# Side-chain replacements in a nanobody against an XRE family regulator

The binder covered a largely helical surface of an XRE family transcriptional regulator from Actinomycetes. A helix near the target's N-terminus ran through the site, exposing hydrophobic side chains beside a tryptophan-bearing loop and an arginine-bearing helix. All structures, and the effects of each replacement, were computed rather than measured.

Target sequence: MADASPEYLSIYGTLFLAGAVAAARDEDRAAVRAYLEEADESARRLGGDANHLWTAFGPTNVAIHRVTTAMDLGDVQVAIDLGPQLDTSALPTERRVRHAMETARALSAWNRTDEALSTLLDAERIAPEQVRHHALSRRFVQTWMRRGRRKPSFELAGLAQRVHVTASPL

Starting nanobody: EVQLVESGGGLVQPGGSLRLSCAASDYTINFNIMGWYRQAPGKGREFVAAITRGGKPIYADSVKGRFTISRDNSKNTVYLQMNSLRAEDTAVYYCAAIDTSGGFSEYWGQGTQVTVSS

Modelled complex:
């Protein structure tokens, strides 16, 4: 890897991110850590976010995969420590939205409902159709409506209508 | 759902050859990267080789010069020609296909056994 081109570094790093996701699914924490380190080294040598060979690989993509694998391993604290702080503006819209939804999932699991809602609303502004038609968005709204014993906030009620969640009898 | 179907594994003597293939079931997805990983008993999953949609191959050092990866984009199929096989090549070989357009989606096969033994 010593004199690898940006294209090589991007493909190499992408392969290790895919490996990290697979390792997380297998609950192999040591492999997740090792693969993320390989991808991180490749991203450091690349020197920044890029889109060589349509990979959209770089330090930001490594960071969102740290969040994804943390959630897959059940390490919700790690995901909420990392996810909200990431600036994903350099990534393709679909990845930005997927990361925001993972962050909202982590925040919701930690019962930080207002922050989770704010995160999902920000994602909706970026890609309304992706958020509104996503099954996870409907589940978030159903969960958050159930947690509240009072009338939902204006923002939650509006989102509920946009994702076609009707009030459940309680 | 995308399914990856591997074939071509088996038992072979040292110095022999095998050709693996892997076909993706969904022809509408343009995978940026298709490739192979392997897992020997007691070891983690090891990268073997990958090839881009444009045909640019990448190899692990351990297989460089012995293995050749190729792909047929019209069939969404990747091939791994394995020559000069050694005992340390014994592993389950997993096909991978990665779509990085917009999102990040990875798909894995169930694996095919390659055994290099006298």
């Amino acid at each position: 890897m010593a004199d690898a081109s940006p294209e090589y570094l991007s493909i190499y790093g992408t392969l290790f991110l895919a490996g990290a996701v697979a390792a997380a699914r297998d609950e192999d924490r040591a492999a997740v850590r090792a693969y993320l380190e390989e991808a991180d080294e490749s991203a450091r040598r690349l020197g920044g976010d890029a889109n060589h060979l349509w990979t959209a690989f770089g330090p930001t993509n490594v960071a969102i995969h740290r969040v994804t694998t943390a959630m897959d391993l059940g390490d919700v604290q790690v995901a909420i420590d990392l996810g909200p702080q990431l600036d994903t503006s350099a990534l393709p819209t679909e990845r930005r939205v997927r990361h925001a939804m993972e962050t909202a999932r982590a925040l919701s699991a930690w019962n930080r409902t207002d922050e989770a809602l704010s995160t999902l609303l920000d994602a909706e502004r970026i890609a309304p159709e992706q958020v509104r038609h996503h099954a996870l968005s409907r589940r978030f709204v159903q969960t958050w409506m159930r947690r509240g014993r009072r009338k939902p906030s204006f923002e939650l009620a509006g989102l509920a209508q946009r994702v076609h969640v009707t009030a459940s009898p309680l | 759902e995308v399914q990856l179907v591997e074939s071509g594994g088996g038992l072979v003597q040292p110095g022999g050859s095998l050709r693996l293939s892997c076909a993706a079931s969904d022809y509408t997805i343009n995978f940026n990267i298709m490739g192979w990983y392997r897992q020997a008993p007691g070891k983690g999953r090891e990268f073997v080789a990958a090839i881009t949609r444009g045909g640019k191959p990448i190899y692990a050092d351990s297989v460089k010069g012995r293995f050749t990866i190729s792909r047929d984009n019209s069939k969404n199929t990747v091939y791994l020609q394995m020559n000069s096989l050694r005992a340390e090549d014994t592993a389950v070989y997993y096909c991978a296909a990665i779509d990085t357009s917009g999102g990040f989606s990875e798909y894995w096969g169930q694996g095919t056994q390659v055994t290099v033994s006298s």

Numbering ran sequentially along each chain, not by an antibody scheme. Each candidate carried replacements in the binder and was compared with the baseline, the best design up to then.

## Candidate 1: Ile33Phe and Lys56Pro

With Ile33Phe and Lys56Pro in the candidate, the baseline remained the better predicted binder. In CDR1, Ile33 had rested against target Ile11 and Thr14, and the larger ring also reached Leu15 and Thr55. However, binder Asn32 lost its hydrogen bond to the target's Leu53 backbone, perhaps displaced by its bulkier neighbour. In CDR2, Pro56 gave up a faint contact with target Glu7.

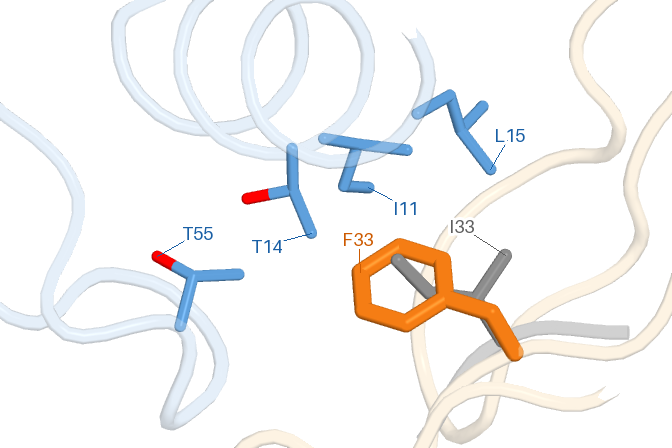
Ile33Phe near target Ile11, Thr14, Leu15 and Thr55, with the old side chain gray, the new one orange and target residues blue. These views use one predicted model apiece and draw its polar contacts as dashes; the description keeps to bonds found in a majority of the models.

## Candidate 2: Lys56Thr and Thr100Glu

With Lys56Thr and Thr100Glu in place, modelled binding was weaker. In CDR3, Thr100 had touched target Thr55 and hydrogen-bonded to Arg95 and the Trp54 backbone. Glutamate merely lay against Trp54, suggesting that a long, charged side chain fitted this spot poorly. Thr56 made no lasting contact.

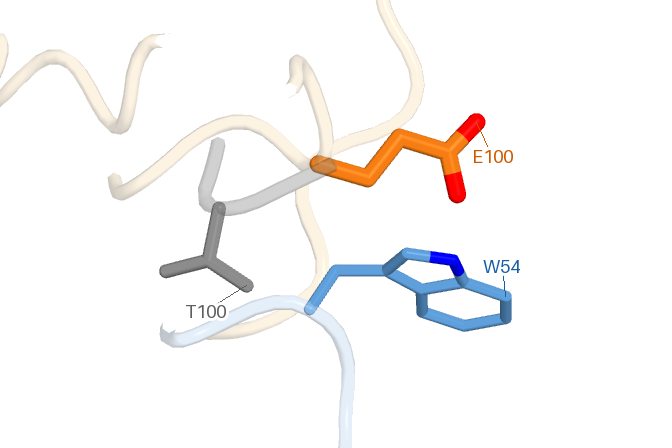
Thr100Glu beside target Trp54, with the old binder laid onto the new pose.

## Candidate 3: Arg53Lys and Lys56Arg

The verdict on Arg53Lys and Lys56Arg was essentially unchanged predicted binding, and the baseline stayed. Both CDR2 replacements kept their positive charge. Position 53 stopped grazing target Trp54, while position 56 brushed target Ser5 and Leu53 as well as Glu7. Such marginal contacts probably contributed little.

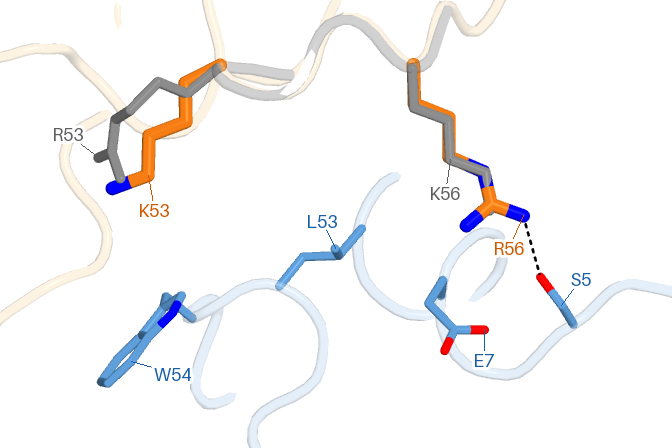
Lys56Arg and Arg53Lys with target Ser5, Glu7, Leu53 and Trp54.

## Candidate 4: Thr52Arg and Ile98Pro

Once Thr52Arg and Ile98Pro were made, the nanobody was expected to bind far worse. No reliable pose emerged. Thr52 in CDR2 had contacted target Ile11, and Ile98 in CDR3 had covered target Leu15 and Ala18. Arginine may have crowded this nonpolar surface, or proline may have distorted CDR3.

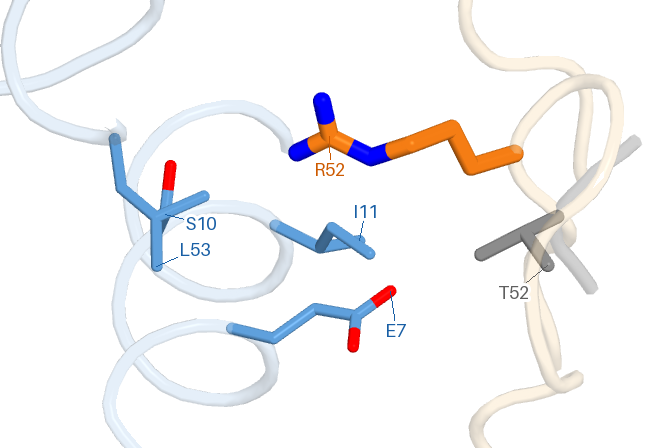
Thr52Arg with target Glu7, Ser10, Ile11 and Leu53.

## Candidate 5: Ala50Gly and Phe104Leu

With Ala50Gly and Phe104Leu, the candidate was predicted to outperform the baseline, and both replacements were carried forward. In CDR2, Gly50 only grazed target Leu15, against which alanine had packed. In CDR3, Leu104 kept target His65 and Arg95 but lost Thr14, Ala18 and a backbone hydrogen bond to Arg98. Binder Thr100 also lost its bond to target Arg95.

Elsewhere, binder Tyr37 and the Phe47 backbone engaged target Tyr35, and binder Ile58 reached target Tyr12. Removing bulk may have let this face settle more closely, though neither replacement could be credited alone.

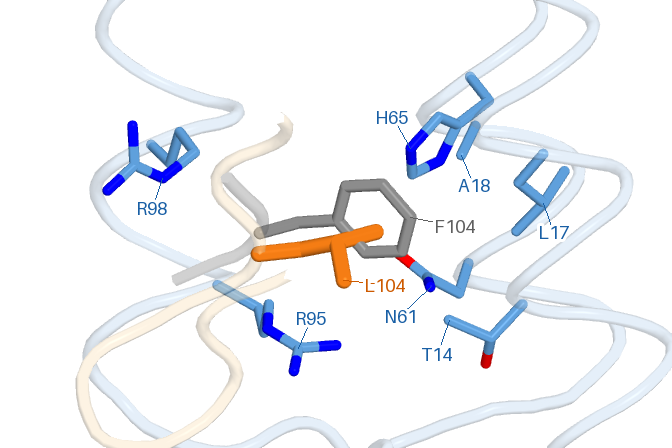
Phe104Leu among target Thr14, Ala18, His65, Arg95 and Arg98.

## Candidate 6: Thr100Ile and Leu104Gly

With Thr100Ile and Leu104Gly in place, computed binding fell sharply. The binder could not be placed with confidence. Isoleucine lacked the hydroxyl that had bonded to the target's Trp54 backbone, and glycine left no side chain for target His65 and Arg95, so CDR3 plausibly lost its hold.

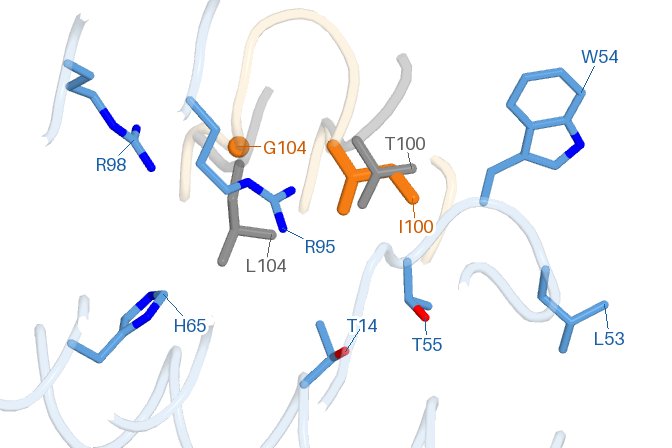
Thr100Ile and Leu104Gly with target Trp54, Thr55, His65 and Arg95.

## Candidate 7: Asn32Ile, Ile98Gln and Leu104Ser

The verdict on Asn32Ile, Ile98Gln and Leu104Ser was greatly reduced predicted binding. The nanobody adopted a different pose. Position 32 left target Leu53 for Gly74 and Val76, position 98 left target Thr14, Leu15 and Ala18 for Ala109, and Ser104 only skimmed target residues such as Arg105 and Phe140. Making hydrophobic CDR3 residues polar may have undermined the original site.

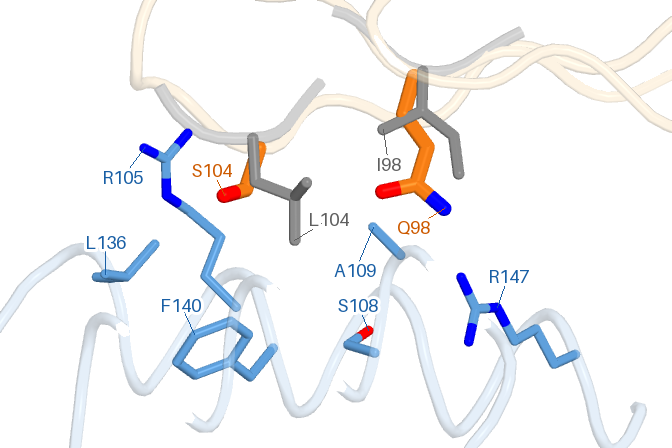
Leu104Ser and Ile98Gln near target Arg105, Ala109, Leu136 and Phe140, with the old binder laid onto the new pose.

## Candidate 8: Ile29Ser, Ile58Val and Leu104Phe

Once Ile29Ser, Ile58Val and Leu104Phe were made, the nanobody was expected to bind better, and it became the baseline. Restored Phe104 kept target His65 and Arg95 while regaining Thr14 and the backbone bond to Arg98. The backbones of binder Thr100 and Gly102 bonded to target Arg95, and that of Gly103 to target Arg98, suggesting that the ring helped seat CDR3.

In CDR2, Val58 added target Leu15 to existing contacts with Tyr8, Ile11 and Tyr12. Position 29 in CDR1 had no steady contact before or after. The individual contributions remained unresolved.

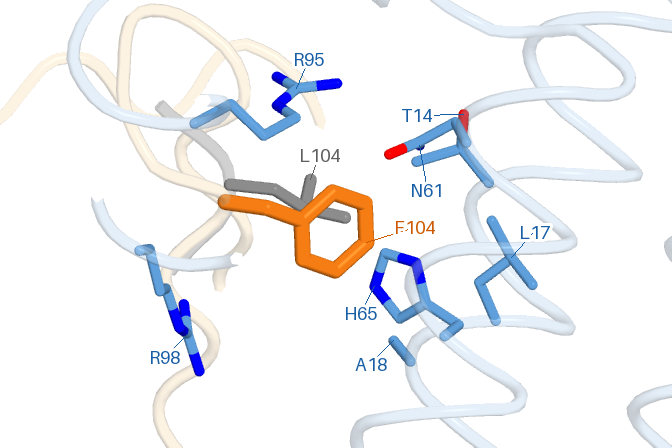
Leu104Phe among target Thr14, Ala18, His65, Arg95 and Arg98.

## Candidate 9: Asn32Asp, Gly102Ala and Phe104Met

Against Asn32Asp, Gly102Ala and Phe104Met, the baseline remained the better predicted binder. Asp32 lost the bond to target Leu53, and Met104 traded target Arg95 for Leu17. Ala102 touched target Glu94 instead of bonding to Arg95, and binder Thr100 and Gly103 also lost their bonds to the target arginines, consistent with a changed loop shape.

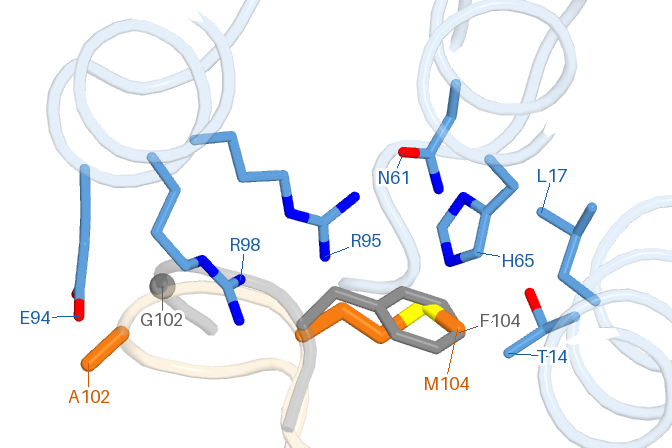
Phe104Met and Gly102Ala with target Thr14, Leu17, His65, Glu94 and Arg95.

## Candidate 10: Ile98Ser and Glu106Ser

With Ile98Ser and Glu106Ser in place, modelled binding was much weaker. Ser98 lost target Leu15 and only grazed Thr14 and Ala18. Further along CDR3, Ser106 bonded to the target's Ala18 backbone but forfeited the salt bridge to Arg25. The pose shifted, and binder Arg45 lost its salt bridge to target Asp26. New contacts from binder Tyr37 to target Leu15 and Phe16 apparently did not compensate.

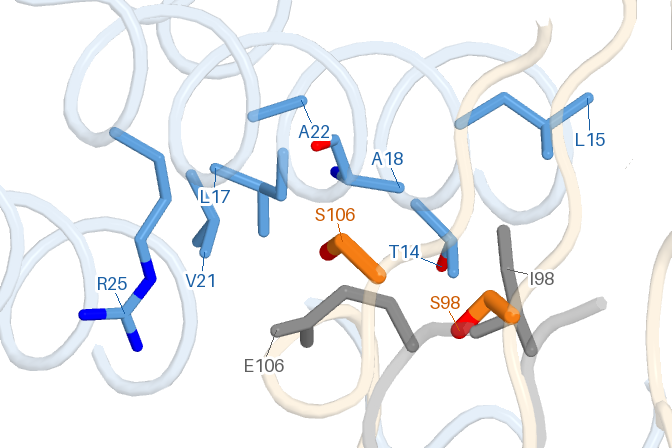
Glu106Ser and Ile98Ser with target Leu15, Ala18, Val21 and Arg25.

## Candidate 11: Lys56Arg and Ile98Lys

The verdict on Lys56Arg and Ile98Lys was a large drop in predicted binding. There was no trustworthy pose. In the baseline, Lys56 hydrogen-bonded to target Ser5. Since Arg56 had been tolerated in candidate 3, the likelier cause was placing a charge where Ile98 had met the target's nonpolar Leu15 and Ala18.

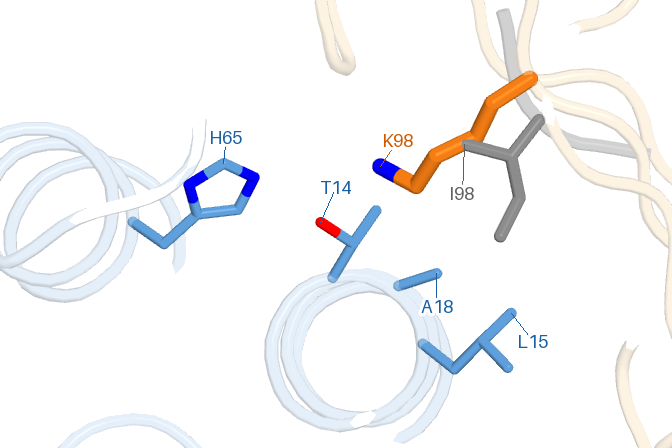
Ile98Lys with target Thr14, Leu15, Ala18 and His65.

## Candidate 12: Asn32Arg, Gly102Val and Phe104Leu

Once Asn32Arg, Gly102Val and Phe104Leu were made, the nanobody was expected to bind far worse. Arg32 lay against target Trp54 instead of bonding to Leu53, and Leu104 lost target Thr14 and Arg95. Val102 merely brushed target Glu94, and the backbone bonds from binder positions 100, 102 and 103 disappeared. Branched valine may have resisted a turn that glycine allowed.

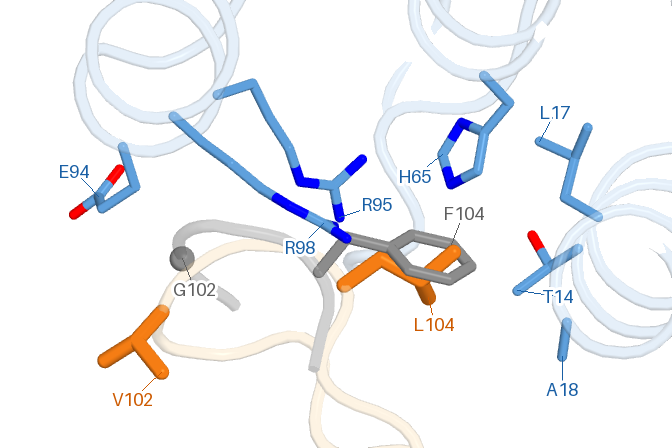
Phe104Leu and Gly102Val with target Thr14, His65, Glu94, Arg95 and Arg98.

## Candidate 13: Asn32Leu, Thr100Val and Glu106Gln

Against Asn32Leu, Thr100Val and Glu106Gln, the baseline kept its lead in computed binding. Leu32 and Val100 lost hydrogen bonds to the target backbone at Leu53 and Trp54, respectively. Gln106 kept target Val21 and added Ala18 but lost the Arg25 salt bridge, while binder Ile98 slipped off target Leu15. Side-chain sizes had changed little, which pointed to the missing polar interactions.

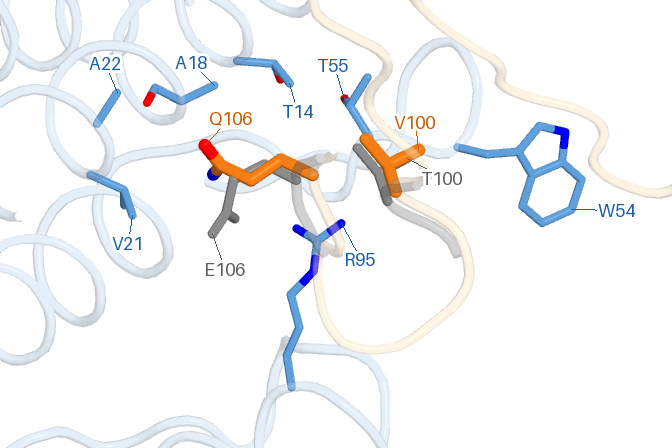
Thr100Val and Glu106Gln with target Val21, Arg25, Trp54, Thr55 and Arg95.

## Candidate 14: Ile98Gln and Gly103His

With Ile98Gln and Gly103His in place, predicted binding was far weaker. The pose was too uncertain to interpret. Glutamine probably suited target Leu15 and Ala18 poorly, and histidine may have disturbed the turn where Gly103 had bonded to target Arg98.

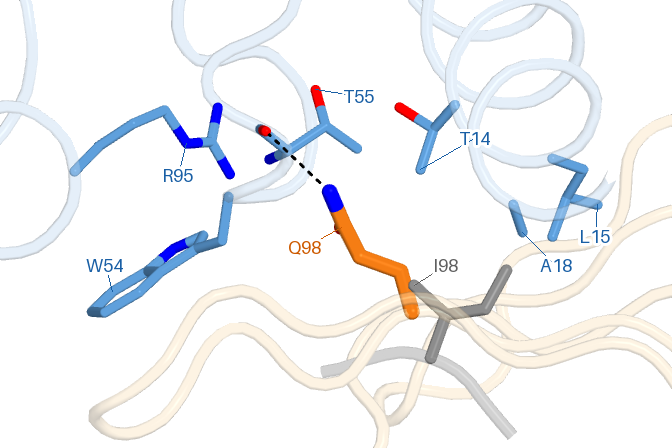
Ile98Gln with target Thr14, Leu15, Ala18 and Thr55.

## Candidate 15: Asn32Val and Val58Asp

The verdict on Asn32Val and Val58Asp was reduced modelled binding. The nanobody docked differently, with Val32 on target Gly74 and Val76, and Asp58 on target Trp110. Valine could not replace asparagine's bond to target Leu53, and a carboxylate was probably costly to bury against target Tyr8, Ile11, Tyr12 and Leu15.

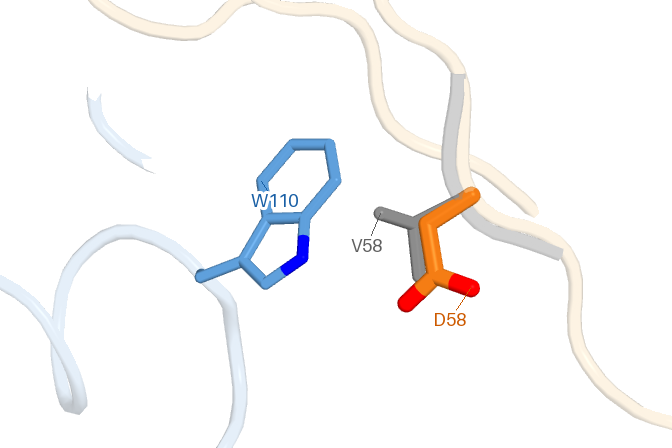
Val58Asp beside target Trp110, with the old binder laid onto the new pose.

## Candidate 16: Gly50Ser, Thr52Leu and Phe104Thr

Once Gly50Ser, Thr52Leu and Phe104Thr were made, the nanobody was expected to bind much worse. No dependable pose was available to explain why. Added bulk near target Leu15 and Ile11, or loss of the ring against target Thr14, His65 and Arg95, could each have contributed.

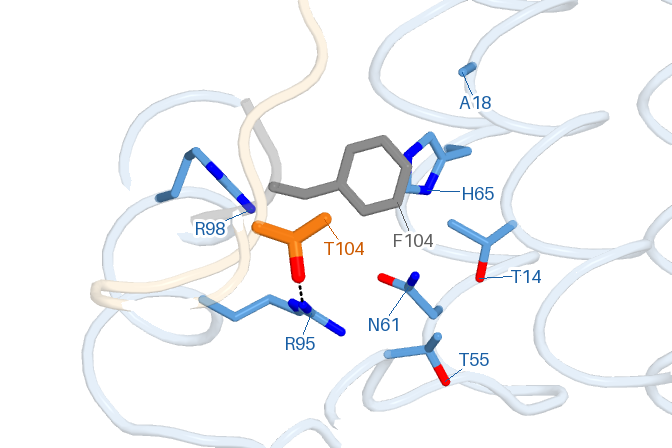
Phe104Thr with target Thr14, His65, Arg95 and Arg98.

## Candidate 17: Ile33Leu and Gly50Phe

Against Ile33Leu and Gly50Phe, the baseline was by far the better predicted binder. Leu33 kept target Thr14 but lost Ile11 and Leu15. Phe50 pressed on target Leu15, which glycine had only grazed. Binder Phe47 moved from target Phe16 to Tyr12, and both it and binder Tyr37 lost target Tyr35. The new ring may have wedged the framework away.

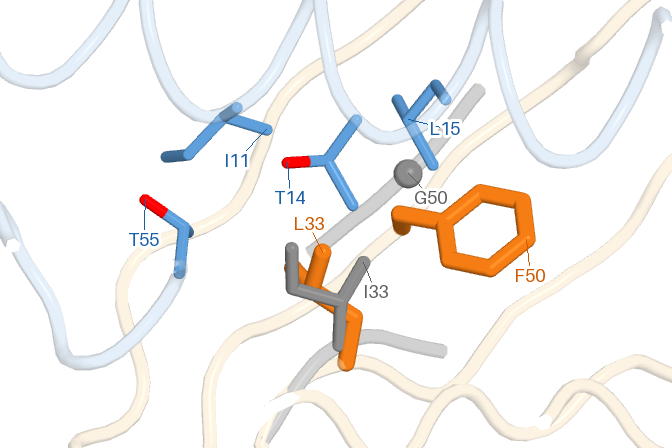
Ile33Leu and Gly50Phe with target Ile11, Thr14, Leu15 and Thr55.

## The resulting design: Ile29Ser, Ala50Gly and Ile58Val

Candidate 8 was the best overall, with a confidently modelled interface and far better predicted binding than the start. It carried Ile29Ser, Ala50Gly and Ile58Val, position 104 having returned to phenylalanine.

Final sequence: EVQLVESGGGLVQPGGSLRLSCAASDYTSNFNIMGWYRQAPGKGREFVAGITRGGKPVYADSVKGRFTISRDNSKNTVYLQMNSLRAEDTAVYYCAAIDTSGGFSEYWGQGTQVTVSS

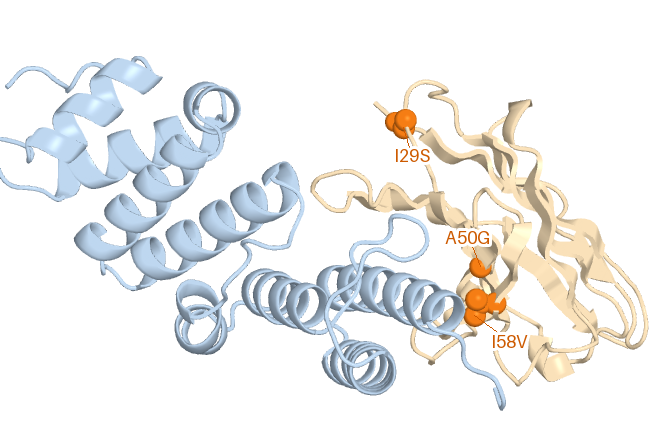
The whole final complex, with the target pale blue, the binder pale orange and side chains that differ from the start as orange spheres.

## What the target wanted from a binder

Because replacements always came in groups, preferences at single positions remained inferences. The predictions favored compact hydrophobic side chains at binder positions 33, 58 and 98, covering the target helix around Ile11, Leu15 and Ala18. Glycine at 50 and threonine at 52 fitted beside them, while framework Tyr37, Arg45, Phe47 and Trp108 extended the interface.

In CDR3, they favored aromatic Phe104 against target His65 and Arg95, with Gly102 and Gly103 presenting backbone to the target arginines. Binder Asn32 and Thr100 supplied short hydrogen-bonding side chains for the target's Leu53–Trp54 backbone, and binder Glu106 and Arg45 matched the charges of target Arg25 and Asp26.

The predictions disfavored designs with polar, charged or proline residues at binder position 98, a negative charge at 58, added bulk at 50, 52, 102 or 103, a small residue at 104, or loss of the polar pairings at 32, 100 and 106.